User: The target is a DUF448 domain-containing protein from an unclassified Streptomyces: MTISRYCRTCRGMQEFEKLDAAEKAWARAEGGRTYVHDLWRCTAAGCLTYFRIGHINDSGLLPEKFKKEPAADAE

The starting antibody Fv, numbered sequentially along each chain: VH: EVQLQESGPGLVKPSETLSLTCTVSGFSLTSYDVSWVRQPPGKGLEWLGVMFDDGVPYYNSVFKSRLTISKDNSKNQVSLKLSSVTAADTAVYYCARLLDYLETESYWGQGTLVTVSS VL: DIVLTQSPDSLAVSLGERATINCRASESLSDIGLNFLHWFQQKPGQPPKLLIYRASNRASGIPDRFSGSGSRTDFTLTISSLQAEDVAVYYCHQNLSPPPTFGGGTKVEIK

Predicted structure:
Amino acid sequence: MTISRYCRTCRGMQEFEKLDAAEKAWARAEGGRTYVHDLWRCTAAGCLTYFRIGHINDSGLLPEKFKKEPAADAE
Amino acid sequence: EVQLQESGPGLVKPSETLSLTCTVSGFSLTSYDVSWVRQPPGKGLEWLGVMFDDGVPYYNSVFKSRLTISKDNSKNQVSLKLSSVTAADTAVYYCARLLDYLETESYWGQGTLVTVSS
Amino acid sequence: DIVLTQSPDSLAVSLGERATINCRASESLSDIGLNFLHWFQQKPGQPPKLLIYRASNRASGIPDRFSGSGSRTDFTLTISSLQAEDVAVYYCHQNLSPPPTFGGGTKVEIK
Repeated sequence: MTISRYCRTCRGMQEFEKLDAAEKAWARAEGGRTYVHDLWRCTAAGCLTYFRIGHINDSGLLPEKFKKEPAADAE
Repeated sequence: EVQLQESGPGLVKPSETLSLTCTVSGFSLTSYDVSWVRQPPGKGLEWLGVMFDDGVPYYNSVFKSRLTISKDNSKNQVSLKLSSVTAADTAVYYCARLLDYLETESYWGQGTLVTVSS
Repeated sequence: DIVLTQSPDSLAVSLGERATINCRASESLSDIGLNFLHWFQQKPGQPPKLLIYRASNRASGIPDRFSGSGSRTDFTLTISSLQAEDVAVYYCHQNLSPPPTFGGGTKVEIK
């Protein structure tokens, strides 16, 4: 399940998805967040931007280990 | 078929701990959150807290000091414990899959009445 | 916490007439072009049942006499032609900002 919104990092409309369990654990332990279940991340390859739904200006970057691989793996 | 069912003692003495179990079927506790909601007789719905799919609970701040929610994924069970109960804790207790942001369905147990009385 | 204020607390409506229930949120429930306000129906002795999700969408199996409208802070549930089985308490519910919250309920009765 994804939502479409403007990603400032990508400078265009991108699909965002809820953080997965590992990303939530990071946000809680290292990312300075007490509630992590309203966080959504950009799904574009190489992008690490996330935001809090309902609070458009409350955003940040995930660590590099959560970068998504380019779709080029399909061909 | 998605089902949730609450179980536990219907009578609890003041100052003791209310303890309930929600047994789920038709879905995995690693994929969906389960909330606890209660309703005092003749009154409205009160959200108590949630057990998230990643195993971390989140509590209504009003109840946070007395409330523990836990789960056992392999047994399909979510547990509620409310300590130091008073007559004000008399209510029907529901476990539910409320709506997540983009979901279109909600599932509730039948509810179980817990009476706090000496 | 986002407070949901329902009005009226109760209403009596003649069979076949329109029932209108309002819900006002203390903060906007709109984001990303969606409204995170939902309506539940609770009949006596039963758990709540989802009627309307995201302000205006009927849940599966809900008759088309139920409709929802509104945005941001002001929302309405309408029953266009009240039936005997619609006697219930109706709750609005928000899931945008934690903790999720419910309105105080509106009891609908046959006049």

Model: None of these binders has been made or tested, so every structure and binding effect is a prediction.

User: Is this binder improved by VH F52S?

Model: It appears not; predicted binding worsens. VH F52, in CDR-H2, rests against target Y35 and H37, whereas serine only grazes K24, R28 and H37. New contacts elsewhere, including a hydrogen bond from VH D33 to target H37, apparently cannot replace the ring.

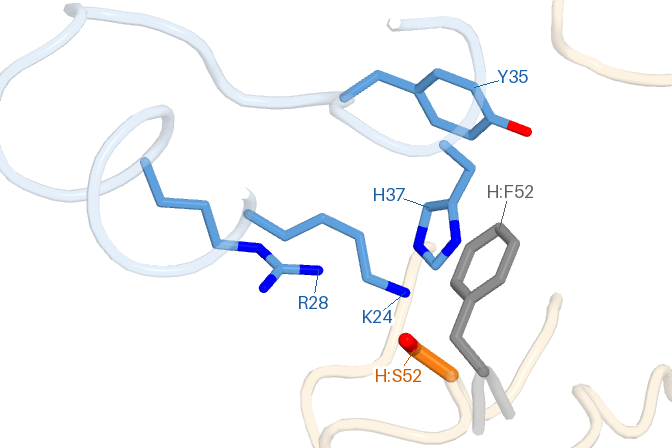
VH F52S near target K24, R28, Y35 and H37, with the old side chain gray, the new one orange and target residues blue. Here and below, any dashes link polar atoms that lie close in one sampled model; some don't hold up in repeat predictions, and the text doesn't count them.

User: Do VH F52T, VH L102I and VL D31W together do anything to binding?

Model: Yes, they are predicted to weaken it greatly. In the starting design, VH L102 in CDR-H3 touches target M1, I3 and W40, and VL D31 in CDR-L1 hydrogen-bonds to the backbone of target G54. The variant has no reliable pose, and the blame cannot be divided among its mutations.

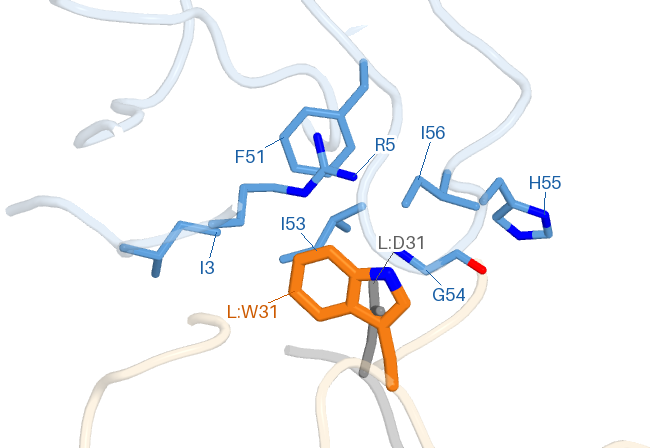
VL D31W near target I53, G54 and H55.

User: Tell me whether VH D54E, D100S and Y101W leave binding better or worse.

Model: Much worse, by prediction. The originals all meet the target: VH D54 forms a salt bridge with R28, VH D100 another with K18, and VH Y101 lies against D38, W40 and I53. Serine cannot form a salt bridge, but with the pose uncertain, any of the mutations could be responsible.

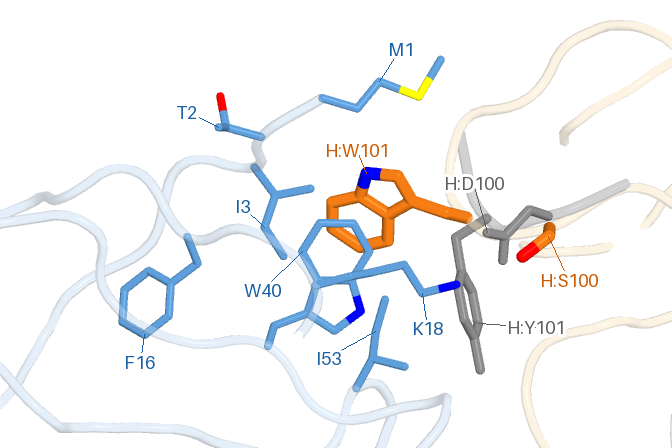
VH Y101W and D100S, overlaid on the earlier design's pose, near target K18, W40 and I53.

User: Are VH F52L, Y58D and D100E likely to be harmful?

Model: Yes, likely harmful in the model. VH F52 and Y58 both contact target Y35, so removing both rings may cost packing, while glutamate keeps the charge at VH 100 but lengthens its reach. No dependable pose emerges to test those ideas.

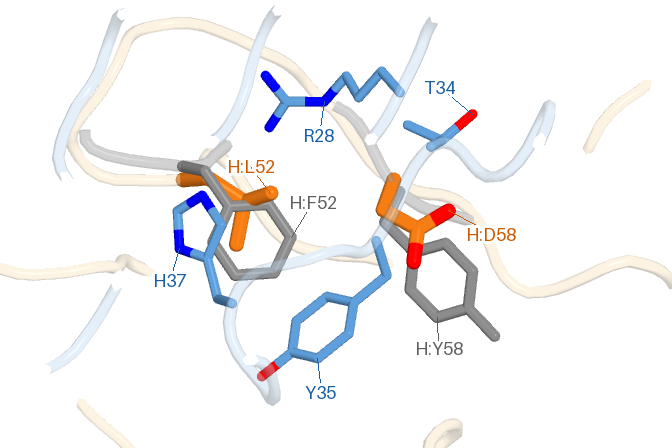
VH F52L and Y58D near target Y35 and H37.

User: Does VH D54T improve the binder?

Model: It appears not; predicted binding falls sharply. Threonine lacks the charge that pairs with target R28. The variant cannot be placed with confidence, but this lone mutation suggests that the salt bridge matters.

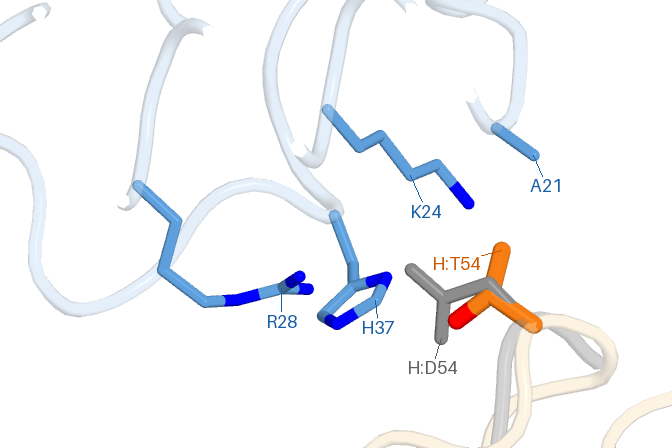
VH D54T, overlaid on the earlier design's pose, near target K24 and R28.

User: Does VH Y101I affect binding at all?

Model: Yes, it weakens modelled binding severely, and no trustworthy pose remains. Tyrosine's broad ring spans target D38, W40 and I53, a surface that the shorter, branched isoleucine probably cannot cover.

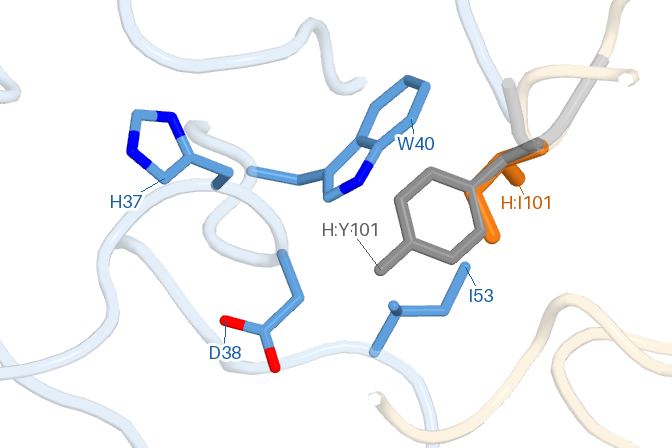
VH Y101I near target D38, W40 and I53.

User: Is binding better or worse with VL D31T?

Model: Better, as computed. The backbone hydrogen bond and packing shift from target G54 to I53, whose greasy side chain may suit threonine's methyl group better than a carboxylate. VL I32 also reaches target I53, and VH D54 gains packing and a salt bridge with target K24. This becomes the working design.

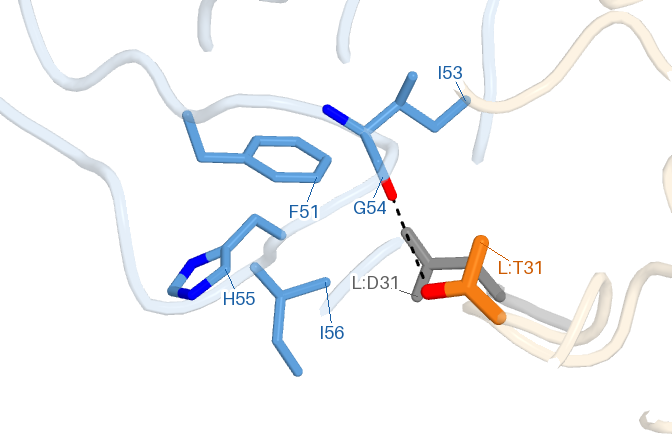
VL D31T near target I53 and G54.

User: Is VH L102F likely to hurt?

Model: Yes, the prediction is weaker binding. In the working design, leucine touches target M1, T2, I3 and W40. Phenylalanine trades T2 for I53, and VL I32 loses target I3, so the larger ring may disturb neighboring packing.

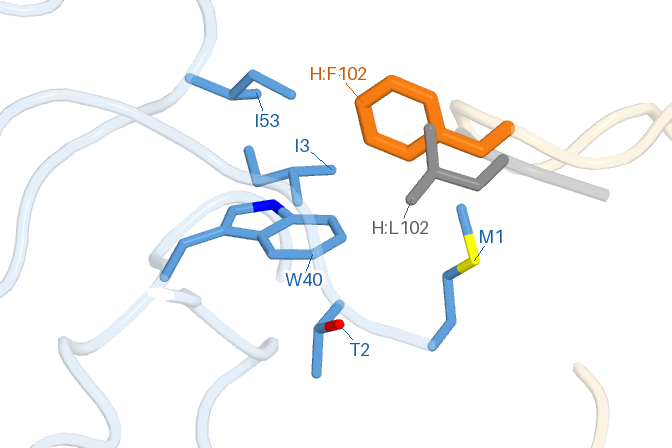
VH L102F near target M1, T2, I3, W40 and I53.

User: Is the working design improved by VH F52V?

Model: Apparently not; computed binding worsens. Valine keeps target H37 but loses Y35, suggesting that a small hydrophobic group is not enough. VH D54 also lets go of target K24, and VL T31 loses its backbone hydrogen bond.

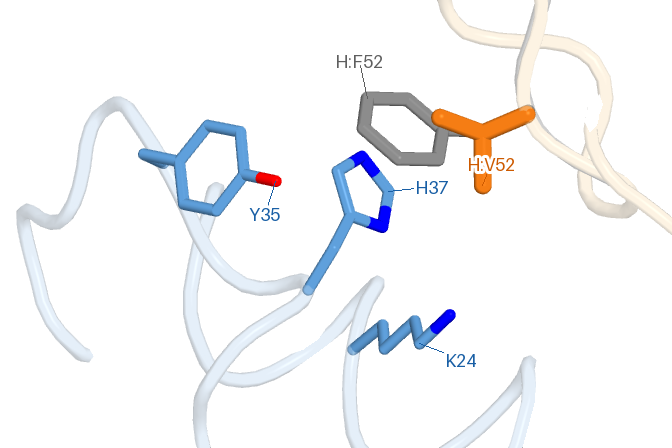
VH F52V near target Y35 and H37.

User: Do VH Y101W, VH L102F and VL P98S change binding?

Model: Yes, they are expected to weaken it drastically. They enlarge adjacent residues that contact target W40 and remove the CDR-L3 proline lying against target Y35. VH L102F is already unfavorable alone, but without a credible pose the others' roles are unclear.

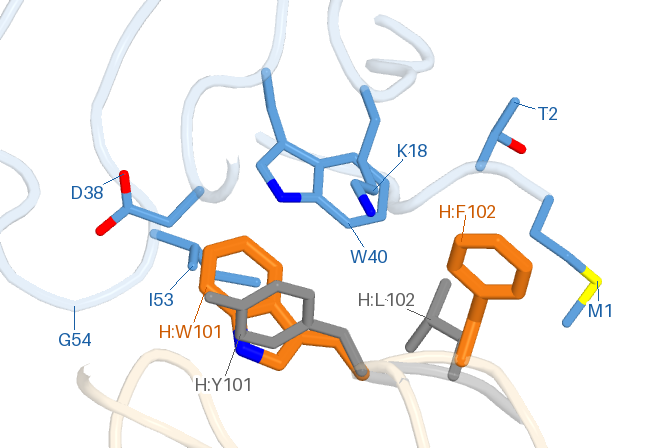
VH Y101W and L102F, overlaid on the earlier design's pose, near target M1, W40 and I53.

User: Tell me whether VH L102Y binds better or worse than the working design.

Model: Far worse, in the prediction. Tyrosine keeps target M1, I3 and W40 but loses T2, while VH D54 loses target K24 and VL T31 stops packing against target I53. As with phenylalanine, a ring seems ill suited here, and the hydroxyl may worsen the fit in this largely nonpolar patch.

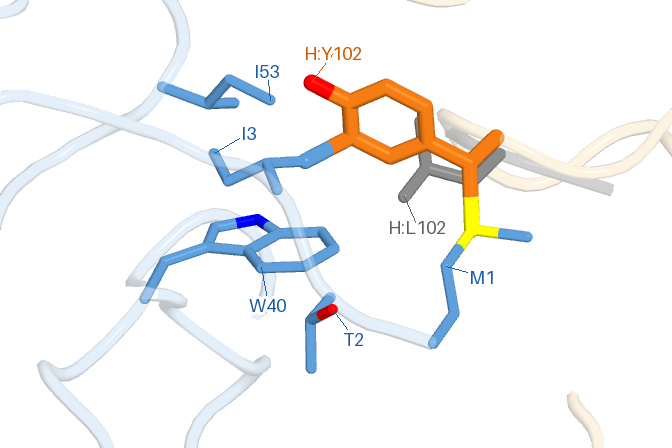
VH L102Y near target M1, T2, I3 and W40.

User: Are VH Y58R, VH L102I and VL T31S likely to be harmful?

Model: No, likely neutral by prediction. Arginine still lies against target Y35, isoleucine keeps M1, I3 and W40 though not T2, and serine keeps the hydrogen bond to I53 without the packing. VH D54 loses its salt bridge to target K24 but touches A21, and VH E103 reaches target M1. Gains and losses may cancel, and the working design stays unchanged.

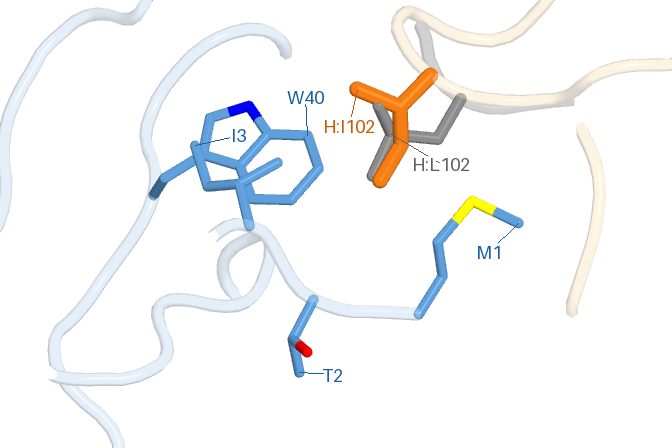
VH L102I near target M1, T2, I3 and W40.

User: Is the binder improved by VH F52H?

Model: It appears so; predicted binding strengthens. Histidine preserves the ring packing against target Y35 and H37 and adds a hydrogen bond to Y35. That seems to outweigh losing the salt bridge between VH D54 and target K24. The mutation joins VL D31T in the working design.

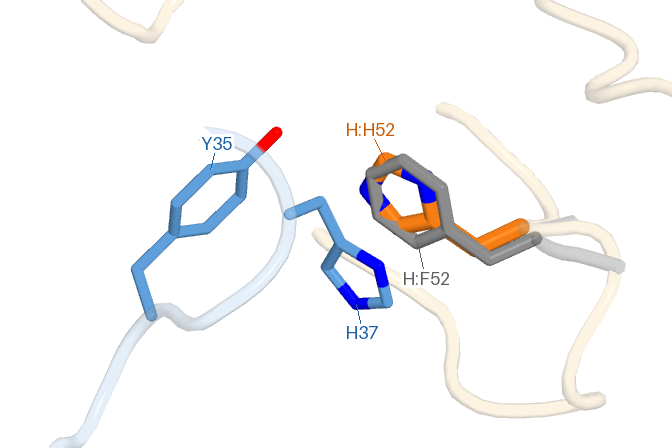
VH F52H near target Y35 and H37.

User: Does VH H52Q do anything to binding?

Model: Yes, it greatly weakens predicted binding. Glutamine merely brushes target R28 and T34 through H37, losing the packing and the hydrogen bond to Y35. VH D54 stops packing against target K24, although VH D33 gains a hydrogen bond to target H37. Polarity without a ring seems insufficient, as with serine.

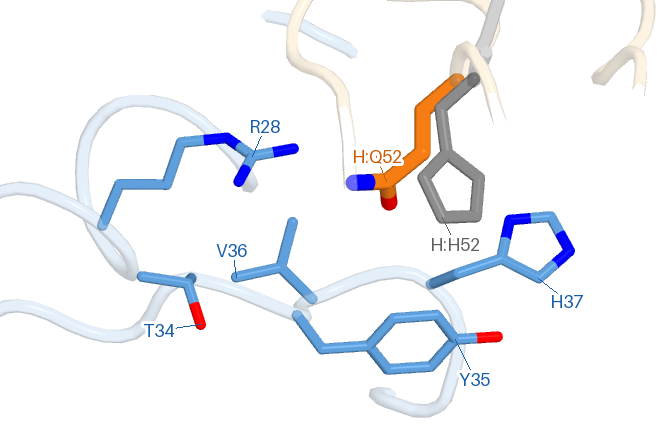
VH H52Q near target R28, Y35 and H37.

User: Does VH V56Q leave binding better or worse?

Model: Neither; modelled binding looks about equal. Glutamine rests against target R28 as valine does. VH D54 regains its salt bridge to target K24 with no clear benefit, and the working design keeps valine.

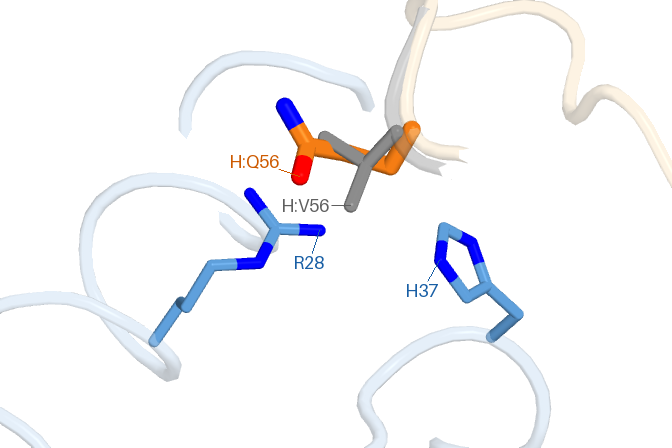
VH V56Q near target R28 and H37.

User: Are VH V56Q, VL I32V and VL S97D together likely to be harmful?

Model: No, likely beneficial in the model. VL V32, though smaller, adds target R5 and F51 to its contacts with I3 and I53. VL D97 hydrogen-bonds to target H55, which serine only skims, but brings a like charge near target D38. VH Q56 stays against target R28, and the salt bridge from VH D54 to target K24 returns. Since VH V56Q is neutral alone, the gain probably involves the VL mutations, though neither is isolated. All three are kept.

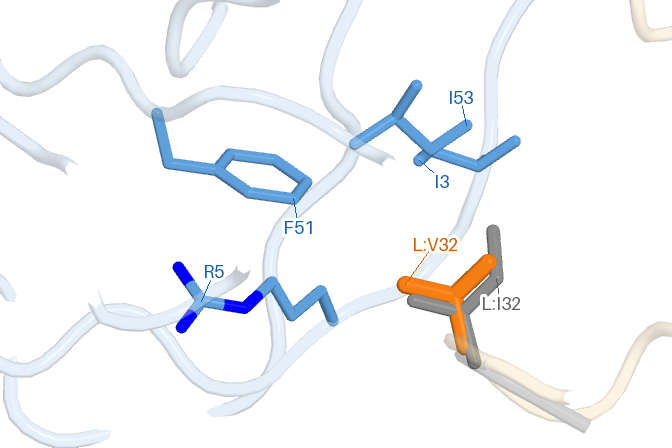
VL I32V near target I3, R5, F51 and I53.

User: Which design is best overall, and what does this target want?

Model: The best carries VH F52H and V56Q with VL D31T, I32V and S97D. It has a confidently modelled interface and far better predicted binding than the start: VH: EVQLQESGPGLVKPSETLSLTCTVSGFSLTSYDVSWVRQPPGKGLEWLGVMHDDGQPYYNSVFKSRLTISKDNSKNQVSLKLSSVTAADTAVYYCARLLDYLETESYWGQGTLVTVSS VL: DIVLTQSPDSLAVSLGERATINCRASESLSTVGLNFLHWFQQKPGQPPKLLIYRASNRASGIPDRFSGSGSRTDFTLTISSLQAEDVAVYYCHQNLDPPPTFGGGTKVEIK

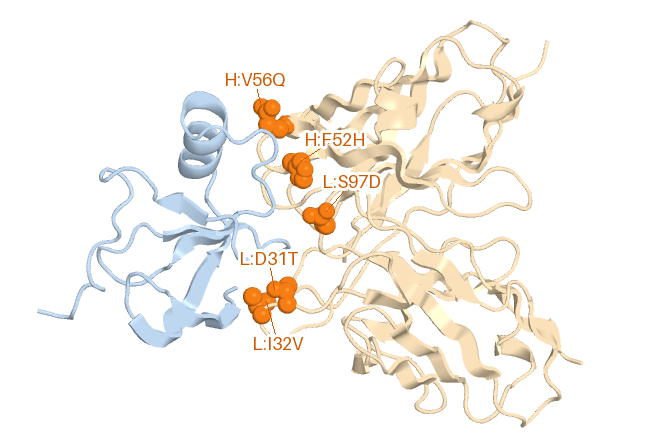
The whole final complex, with the target pale blue, the binder pale orange and side chains that differ from the start as orange spheres.

The predictions favor a ring at VH 52 against target Y35 and H37, ideally histidine with its added hydrogen bond. They favor aspartate at VH 54 for target R28, tyrosine at VH 101 across target D38, W40 and I53, and an aliphatic residue such as leucine at VH 102 for target M1, I3 and W40. The salt bridges from VH D53 to target K24 and VH D100 to target K18 persist, though neither is probed alone.

Near target I53, threonine is preferred to aspartate at VL 31, while VL V32 and D97 have support only in combination. VH 56 accepts valine or glutamine. The changes to avoid are removing the ring at VH 52 or 101, removing the charge at VH 54, and putting an aromatic residue at VH 102.